The target was a peptidyl-prolyl cis-trans isomerase from Neisseriaceae.

Target sequence: MSSRKLSLLITTLAASLALAACNNSNNGFSNGETGSSPTAEAPAAPTAQATGDAAAAGQAFLAANKNKDGVQTTASGLQYKIKQPGSGKSPTATDIVSVEYEGRLLDGTVFDSTAKHGGQPVSFPLNQVIAGWTEGLQLMKEGGEYTFFIPANLAYGEREIPGAIPANSTLVFDVKLVKVGE

Starting binder sequence: SPEELAAEIRAEFRELLREMRERGYSILISYYRGIQFIEEVAENFPVSEELLEELERMFDEYLASLN

Computed backbone of the complex, before any changes:
Amino acid sequence: MSSRKLSLLITTLAASLALAACNNSNNGFSNGETGSSPTAEAPAAPTAQATGDAAAAGQAFLAANKNKDGVQTTASGLQYKIKQPGSGKSPTATDIVSVEYEGRLLDGTVFDSTAKHGGQPVSFPLNQVIAGWTEGLQLMKEGGEYTFFIPANLAYGEREIPGAIPANSTLVFDVKLVKVGE
Amino acid sequence: SPEELAAEIRAEFRELLREMRERGYSILISYYRGIQFIEEVAENFPVSEELLEELERMFDEYLASLN
Repeated sequence: MSSRKLSLLITTLAASLALAACNNSNNGFSNGETGSSPTAEAPAAPTAQATGDAAAAGQAFLAANKNKDGVQTTASGLQYKIKQPGSGKSPTATDIVSVEYEGRLLDGTVFDSTAKHGGQPVSFPLNQVIAGWTEGLQLMKEGGEYTFFIPANLAYGEREIPGAIPANSTLVFDVKLVKVGE
Repeated sequence: SPEELAAEIRAEFRELLREMRERGYSILISYYRGIQFIEEVAENFPVSEELLEELERMFDEYLASLN
């Protein structure tokens, strides 16, 4: 995969670190700003308008959603619904998994999917994605299909992905676990 | 030198972004790799905050381009 170039960069740059300057600045990055809100159908919820605060909209959604039929909630706050339970093995965090998926905002806007990228399953190490996926796919079995409702702190958090995902968004993913392992 | 190190880091990050676009990586896959690159640079090299902010801006622009 592409990690070879990252390793080469790190190795090359590390070799030139012979006499490190004393740069021990604090890690105080602050993000800046939010500003976009896609509009689409907004079936649910209530109290709507909390503009500029996707966190409040997400909290309201998850509070209502956890009481719906078939929805389960883990200790982390991840919610899920089983569409197909699967029958094969479950992955561990360090396994490579192959999936088909569709990711949406709460208003139904699709921001990402395997269908948009040729429709073929995508493979990756399970511990190299957002935390809600790392936890959630370990609940699945090969051949299974779940819907995940992922609080922002288990997804992209306060980082906005401009044009796609507002800061502090709760996300909905439909995921099919096609294969566990290489 | 510090200037050469910064130039190499920028070049490698641009190459990472170009490769991810060429491979058609989605937001889900691209996000972790770009963040990991920036974090590893911050942890392992004596780089300026200005460079790190520049990498963050480049990455934000890249992710926005994935639509």

All structures here were modeled, so every binding effect is a prediction rather than a measurement.

The first mutant changed binder tyrosine 25 to leucine, and its predicted hold was neither firmer nor looser than the starting design's. This loop residue traded a faint contact with target Ser2 for one with His117, while the pose shifted and binder Leu28 gained contact with target Val129. The change was not kept.

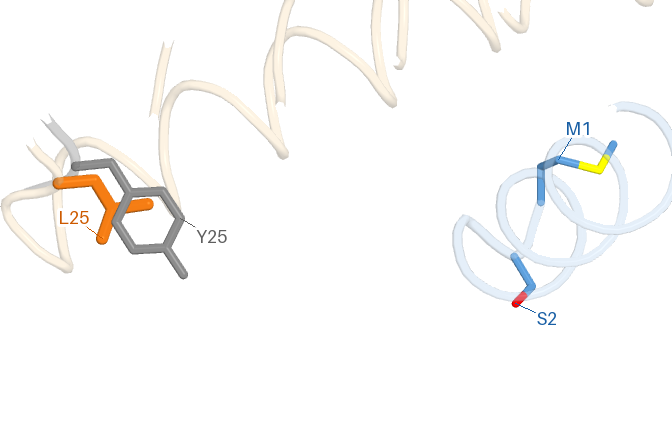
Tyrosine 25 to leucine near target Met1 and Ser2, with the old side chain gray, the new one orange and target residues blue. Only one of the repeated predictions is pictured each time, with dashes for its possible hydrogen bonds; the text follows the consensus of the predictions, so the two can differ.

With isoleucine 27 changed to glutamine, the binder was predicted to bind worse than the best design so far. Ile27, in the second helix, had rested against target Ile161, and the mutant could not be placed reliably. A polar amide probably suited that greasy neighbor poorly, and isoleucine stayed.

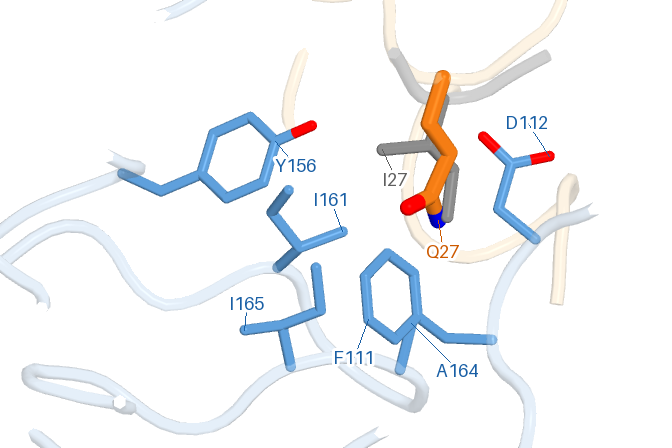
Isoleucine 27 to glutamine, overlaid on the earlier pose, near target Phe111, Asp112 and Ile161.

Changing arginine 33 to asparagine and proline 46 to glutamate together impaired predicted binding. Arg33, in the second helix, had grazed target Pro125 and Gln128, and Pro46, in a loop, had brushed target Asn23. The mutant's pose was uncertain, and those light contacts did not reveal which change mattered. Both were dropped.

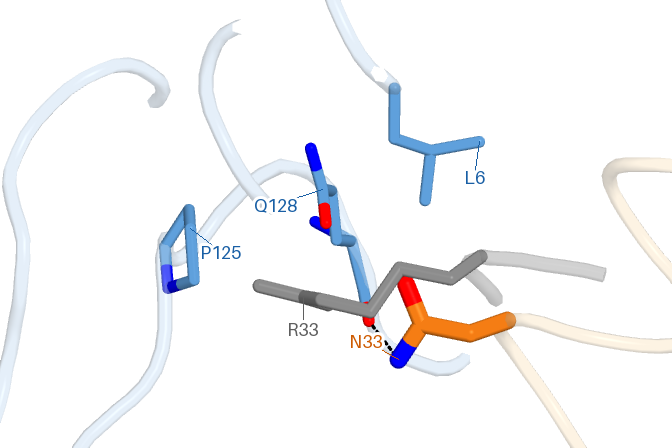
Arginine 33 to asparagine near target Pro125 and Gln128.

With leucine 5 changed to glutamate and glutamine 36 to arginine, the mutant outperformed the best design so far in predicted binding. Neither original residue had touched the target consistently. Now Glu5, in the first helix, grazed target Ser2, and Arg36, in the second, lay against target Leu13. The pose shifted: binder Glu40 met target Leu9, and binder Phe45 left target Leu13 for Lys5. Both changes were carried forward, though neither could take the credit alone.

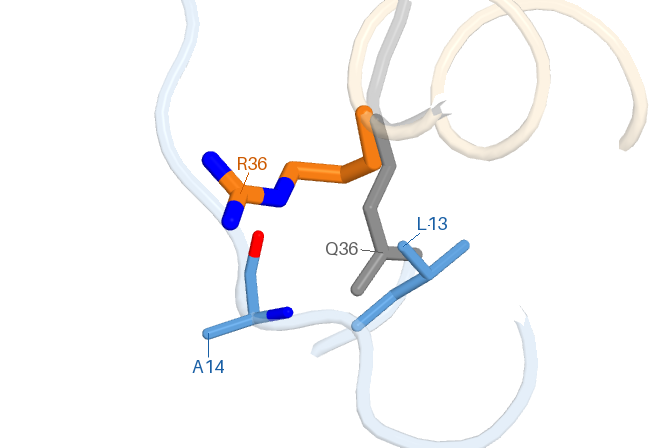
Glutamine 36 to arginine beside target Leu13 and Ala14.

The next mutant changed arginine 33 to glutamate and arginine 36 to methionine, and its modeled hold was far looser. Arg33 had been hydrogen bonding to target Gln128, and Arg36 had leaned on target Leu13. Replacing both removed considerable positive charge from the second helix and left no dependable pose. Both arginines stayed.

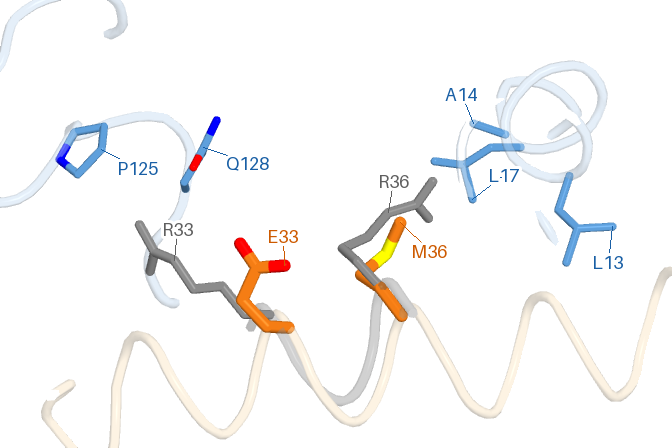
Arginine 33 to glutamate and arginine 36 to methionine near target Leu13, Pro125 and Gln128.

Changing tyrosine 32 to phenylalanine and glutamate 40 to alanine gave a mutant predicted to bind far worse. In the second helix, Tyr32 had contacted target Leu13, Gln128 and Val129, and Glu40 had contacted target Leu9. The mutant's position was unresolved. Losing either the tyrosine hydroxyl or the glutamate's reach and charge could have been responsible, and neither change was kept.

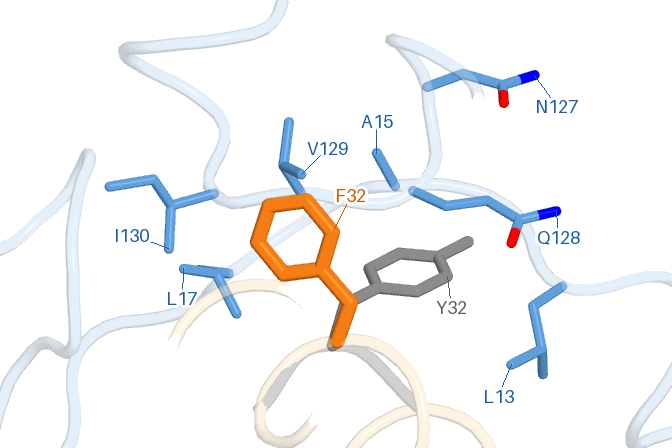
Tyrosine 32 to phenylalanine, overlaid on the earlier pose, near target Leu13, Gln128 and Val129.

On its own, arginine 36 to methionine greatly impaired predicted binding, again leaving no reliable pose. This change was therefore enough for a large loss without any change at position 33. Arginine's contact with target Leu13 did not explain the result, since methionine normally sits well against leucine. Arg36 remained.

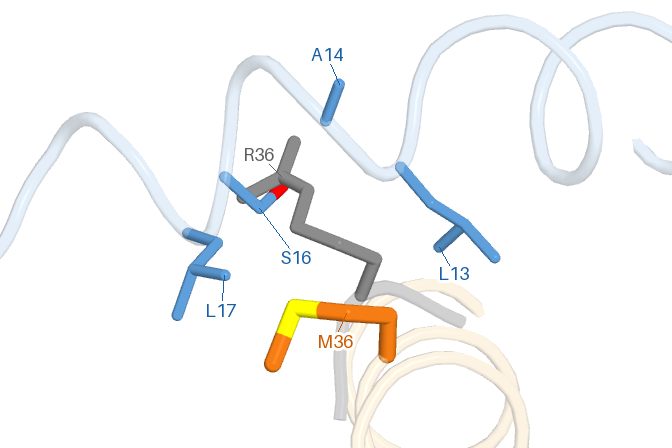
Arginine 36 to methionine near target Leu13, Ala14 and Leu17.

Once serine 26 was changed to glycine, the best design so far was outperformed in predicted binding. Ser26, in the loop before the second helix, had hydrogen bonded to target Tyr101 and pressed against His117. Glycine only skimmed those residues and Asp112, but neighboring binder Ile27 gained contact with target Asp112. Extra room or backbone freedom may have been worth more than the hydrogen bond. Gly26 was carried forward.

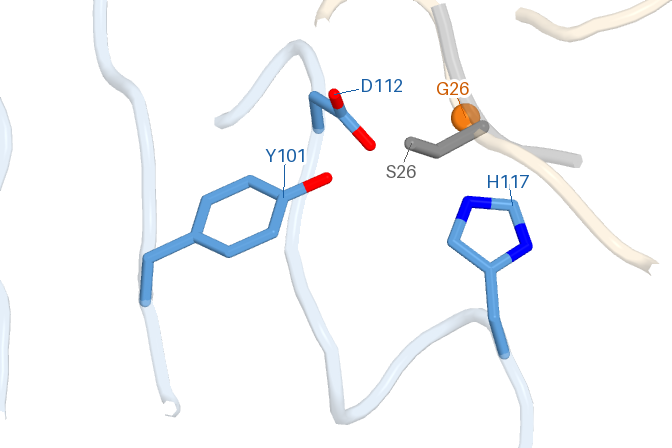
Serine 26 to glycine beside target Tyr101, Asp112 and His117.

With arginine 36 changed to lysine and phenylalanine 59 to tyrosine, the computed hold was far looser. In the best design so far, Arg36 hydrogen bonded to the backbone of target Ile10, and Phe59, in the third helix, grazed target Arg159. Neither replacement kept a consistent contact, and binder Asn67 lost its hydrogen bond to the backbone of target Gly163. New contacts from binder Tyr25 and Leu28 did not compensate. Keeping a positive charge at position 36 was thus no guarantee, though Tyr59 may have shared the blame. Both changes were discarded.

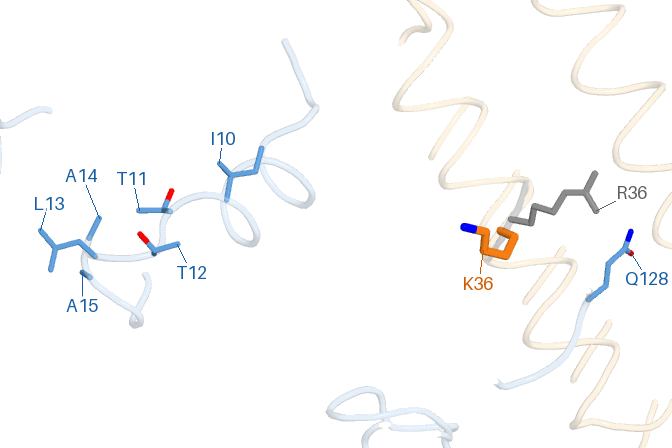
Arginine 36 to lysine near target Ile10, Leu13 and Ala14.

The glutamate 56 to tryptophan mutant was predicted to bind much like the best design so far. This third-helix glutamate had only lightly touched target Arg159, whereas tryptophan lay against it, and binder Phe45 gained contact with target Leu9. Aromatic rings pair well with arginine, but that may simply have replaced the attraction between opposite charges. Glu56 stayed.

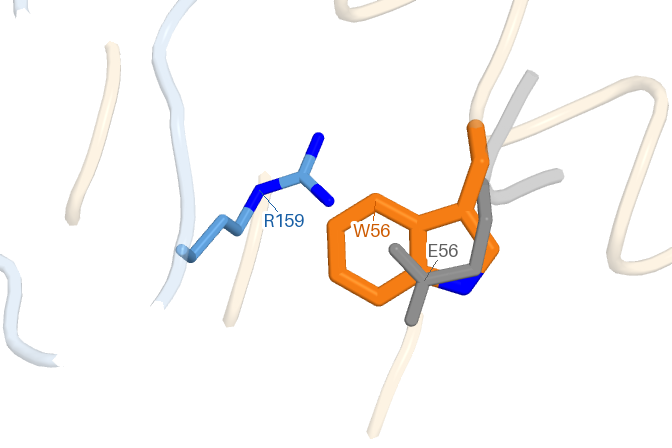
Glutamate 56 to tryptophan beside target Arg159.

Changing arginine 36 back to glutamine did not appreciably alter predicted binding. The hydrogen bond to the backbone of target Ile10 gave way to contact with target Ala14. Neither that bond nor the positive charge appeared essential, which cautioned against crediting arginine alone for the earlier gain. Arg36 was retained.

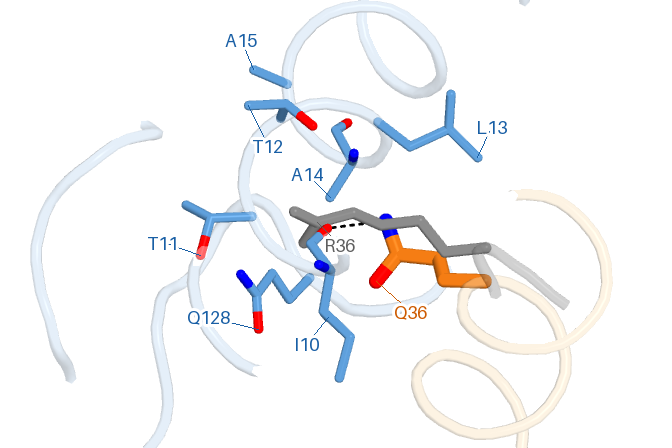
Arginine 36 to glutamine near target Ile10, Leu13 and Ala14.

With glycine 24 changed to alanine, the mutant roughly matched the best design so far in modeled binding. This loop residue still brushed target His117 and now also Val122. As the pose shifted, binder Tyr25 met target Phe124, binder Leu28 left target Tyr101 for Tyr156, and binder Asn67 lost its bond to target Gly163. Gains and losses seemed to cancel, and Gly24 stayed.

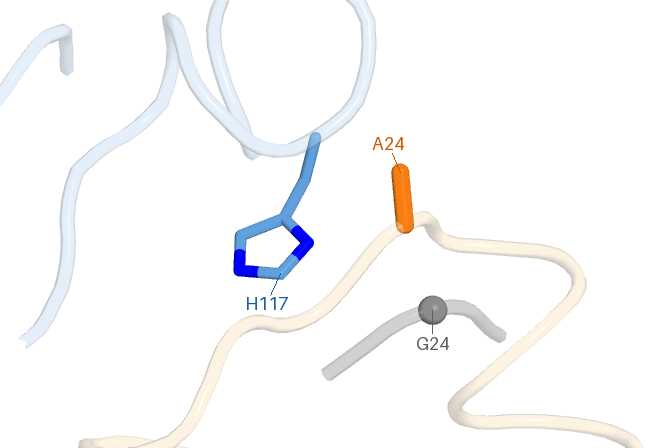
Glycine 24 to alanine beside target His117.

The next mutant changed tyrosine 31 to alanine, and its predicted hold was far firmer. Tyr31, in the second helix, had contacted target Tyr156, Arg159 and Ile161, and alanine kept all but Arg159. Binder Tyr25 gained contact with target Phe124, binder Arg33 settled against target Gln128, and the backbone of binder Leu28 hydrogen bonded to target Tyr156, while binder Asn67 lost its bond to target Gly163. The bulky ring may have hindered the helix from seating, although several of these shifts had also appeared in mutants that did not improve. Ala31 was carried forward.

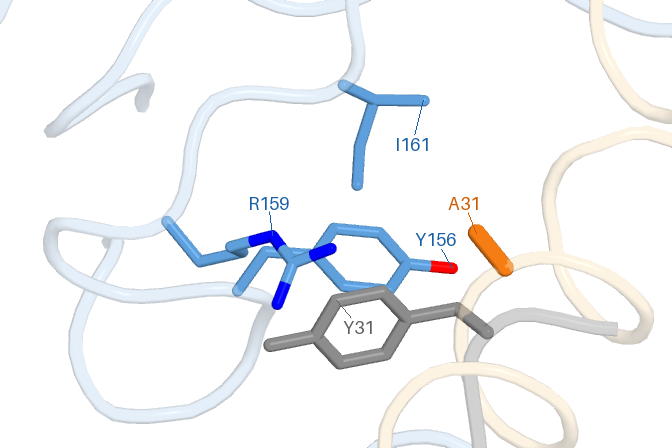
Tyrosine 31 to alanine among target Tyr156, Arg159 and Ile161.

With glycine 26 changed back to serine, the binder was predicted to bind worse. Where glycine had made only glancing contacts, serine hydrogen bonded to target Asp112 and His117, and binder Glu5 also reached target Met1. Added bonds did not mean a better design, again suggesting that this loop needed room or flexibility. Gly26 stayed.

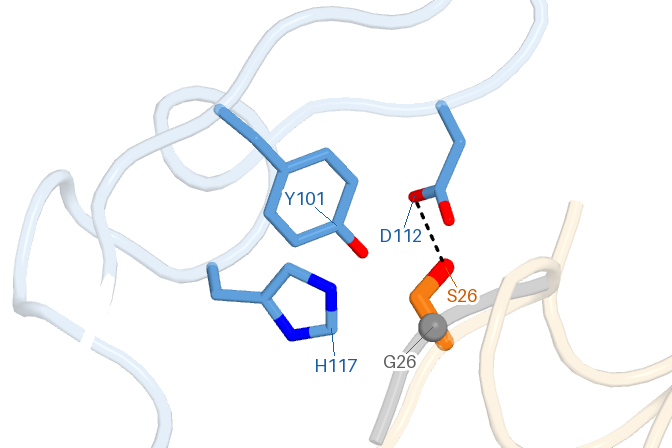
Glycine 26 to serine beside target Tyr101, Asp112 and His117.

Changing leucine 28 to asparagine left predicted binding about the same. Leu28, in the second helix, had nestled among target Tyr101, Val129, Ile130, Trp133 and Phe173. Asparagine kept only Phe173 of these, but preserved the backbone hydrogen bonds to target Asp112 and Tyr156 and added a side-chain bond to Tyr156. Binder Ile29 and Arg36 gained contacts with target Val129 and Leu13, respectively. These gains plausibly offset the lost hydrophobic contact, and Leu28 was retained.

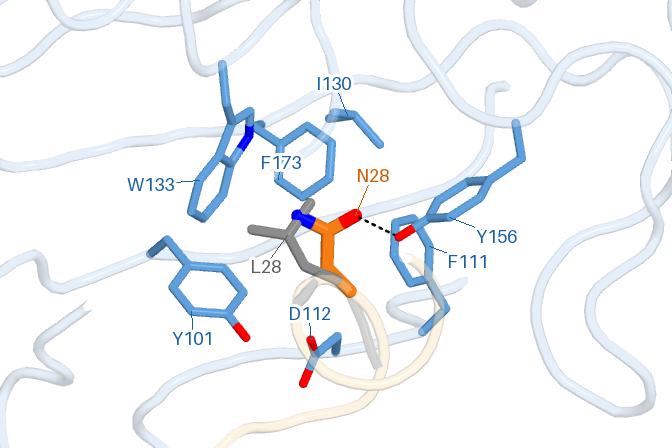
Leucine 28 to asparagine among target Tyr101, Ile130, Trp133, Tyr156 and Phe173.

The best design overall combined leucine 5 to glutamate, serine 26 to glycine, tyrosine 31 to alanine and glutamine 36 to arginine. It was predicted to bind far better than the starting design, with a confidently modeled interface.

Final binder sequence: SPEEEAAEIRAEFRELLREMRERGYGILISAYRGIRFIEEVAENFPVSEELLEELERMFDEYLASLN

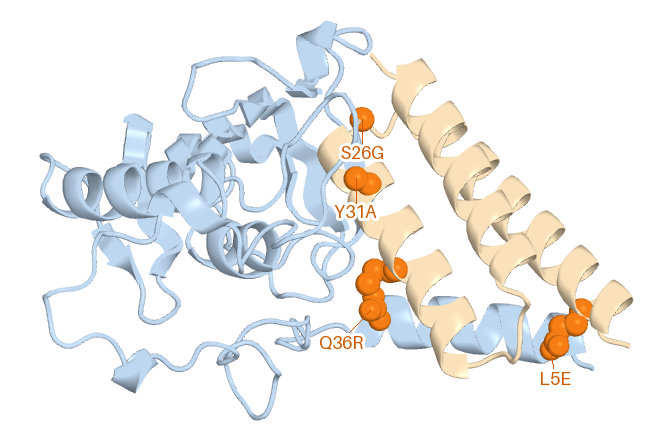
The final complex, with the target pale blue, the binder pale orange and side chains differing from the start as orange spheres.

For this target, the predictions favored an interface carried by the binder's second helix and the loop before it. Binder position 28 filled the hydrophobic pocket around target Trp133 and Phe173 and made backbone bonds to Asp112 and Tyr156, with either leucine or asparagine serving. Around it, the models favored hydrophobic isoleucine at 27, glycine at 26, and small alanine at 31 against target Tyr156 and Ile161. Binder Tyr25 and Ile29 covered target Val122 and Phe124, while Tyr32 and Arg33 met target Gln128 and seemed worth keeping, though neither was changed alone. Position 36 accepted arginine or glutamine, and position 56, facing target Arg159, accepted glutamate or tryptophan. The predictions argued against serine at 26, glutamine at 27, a bulky tyrosine at 31 and methionine at 36, and, less certainly, against lysine at 36.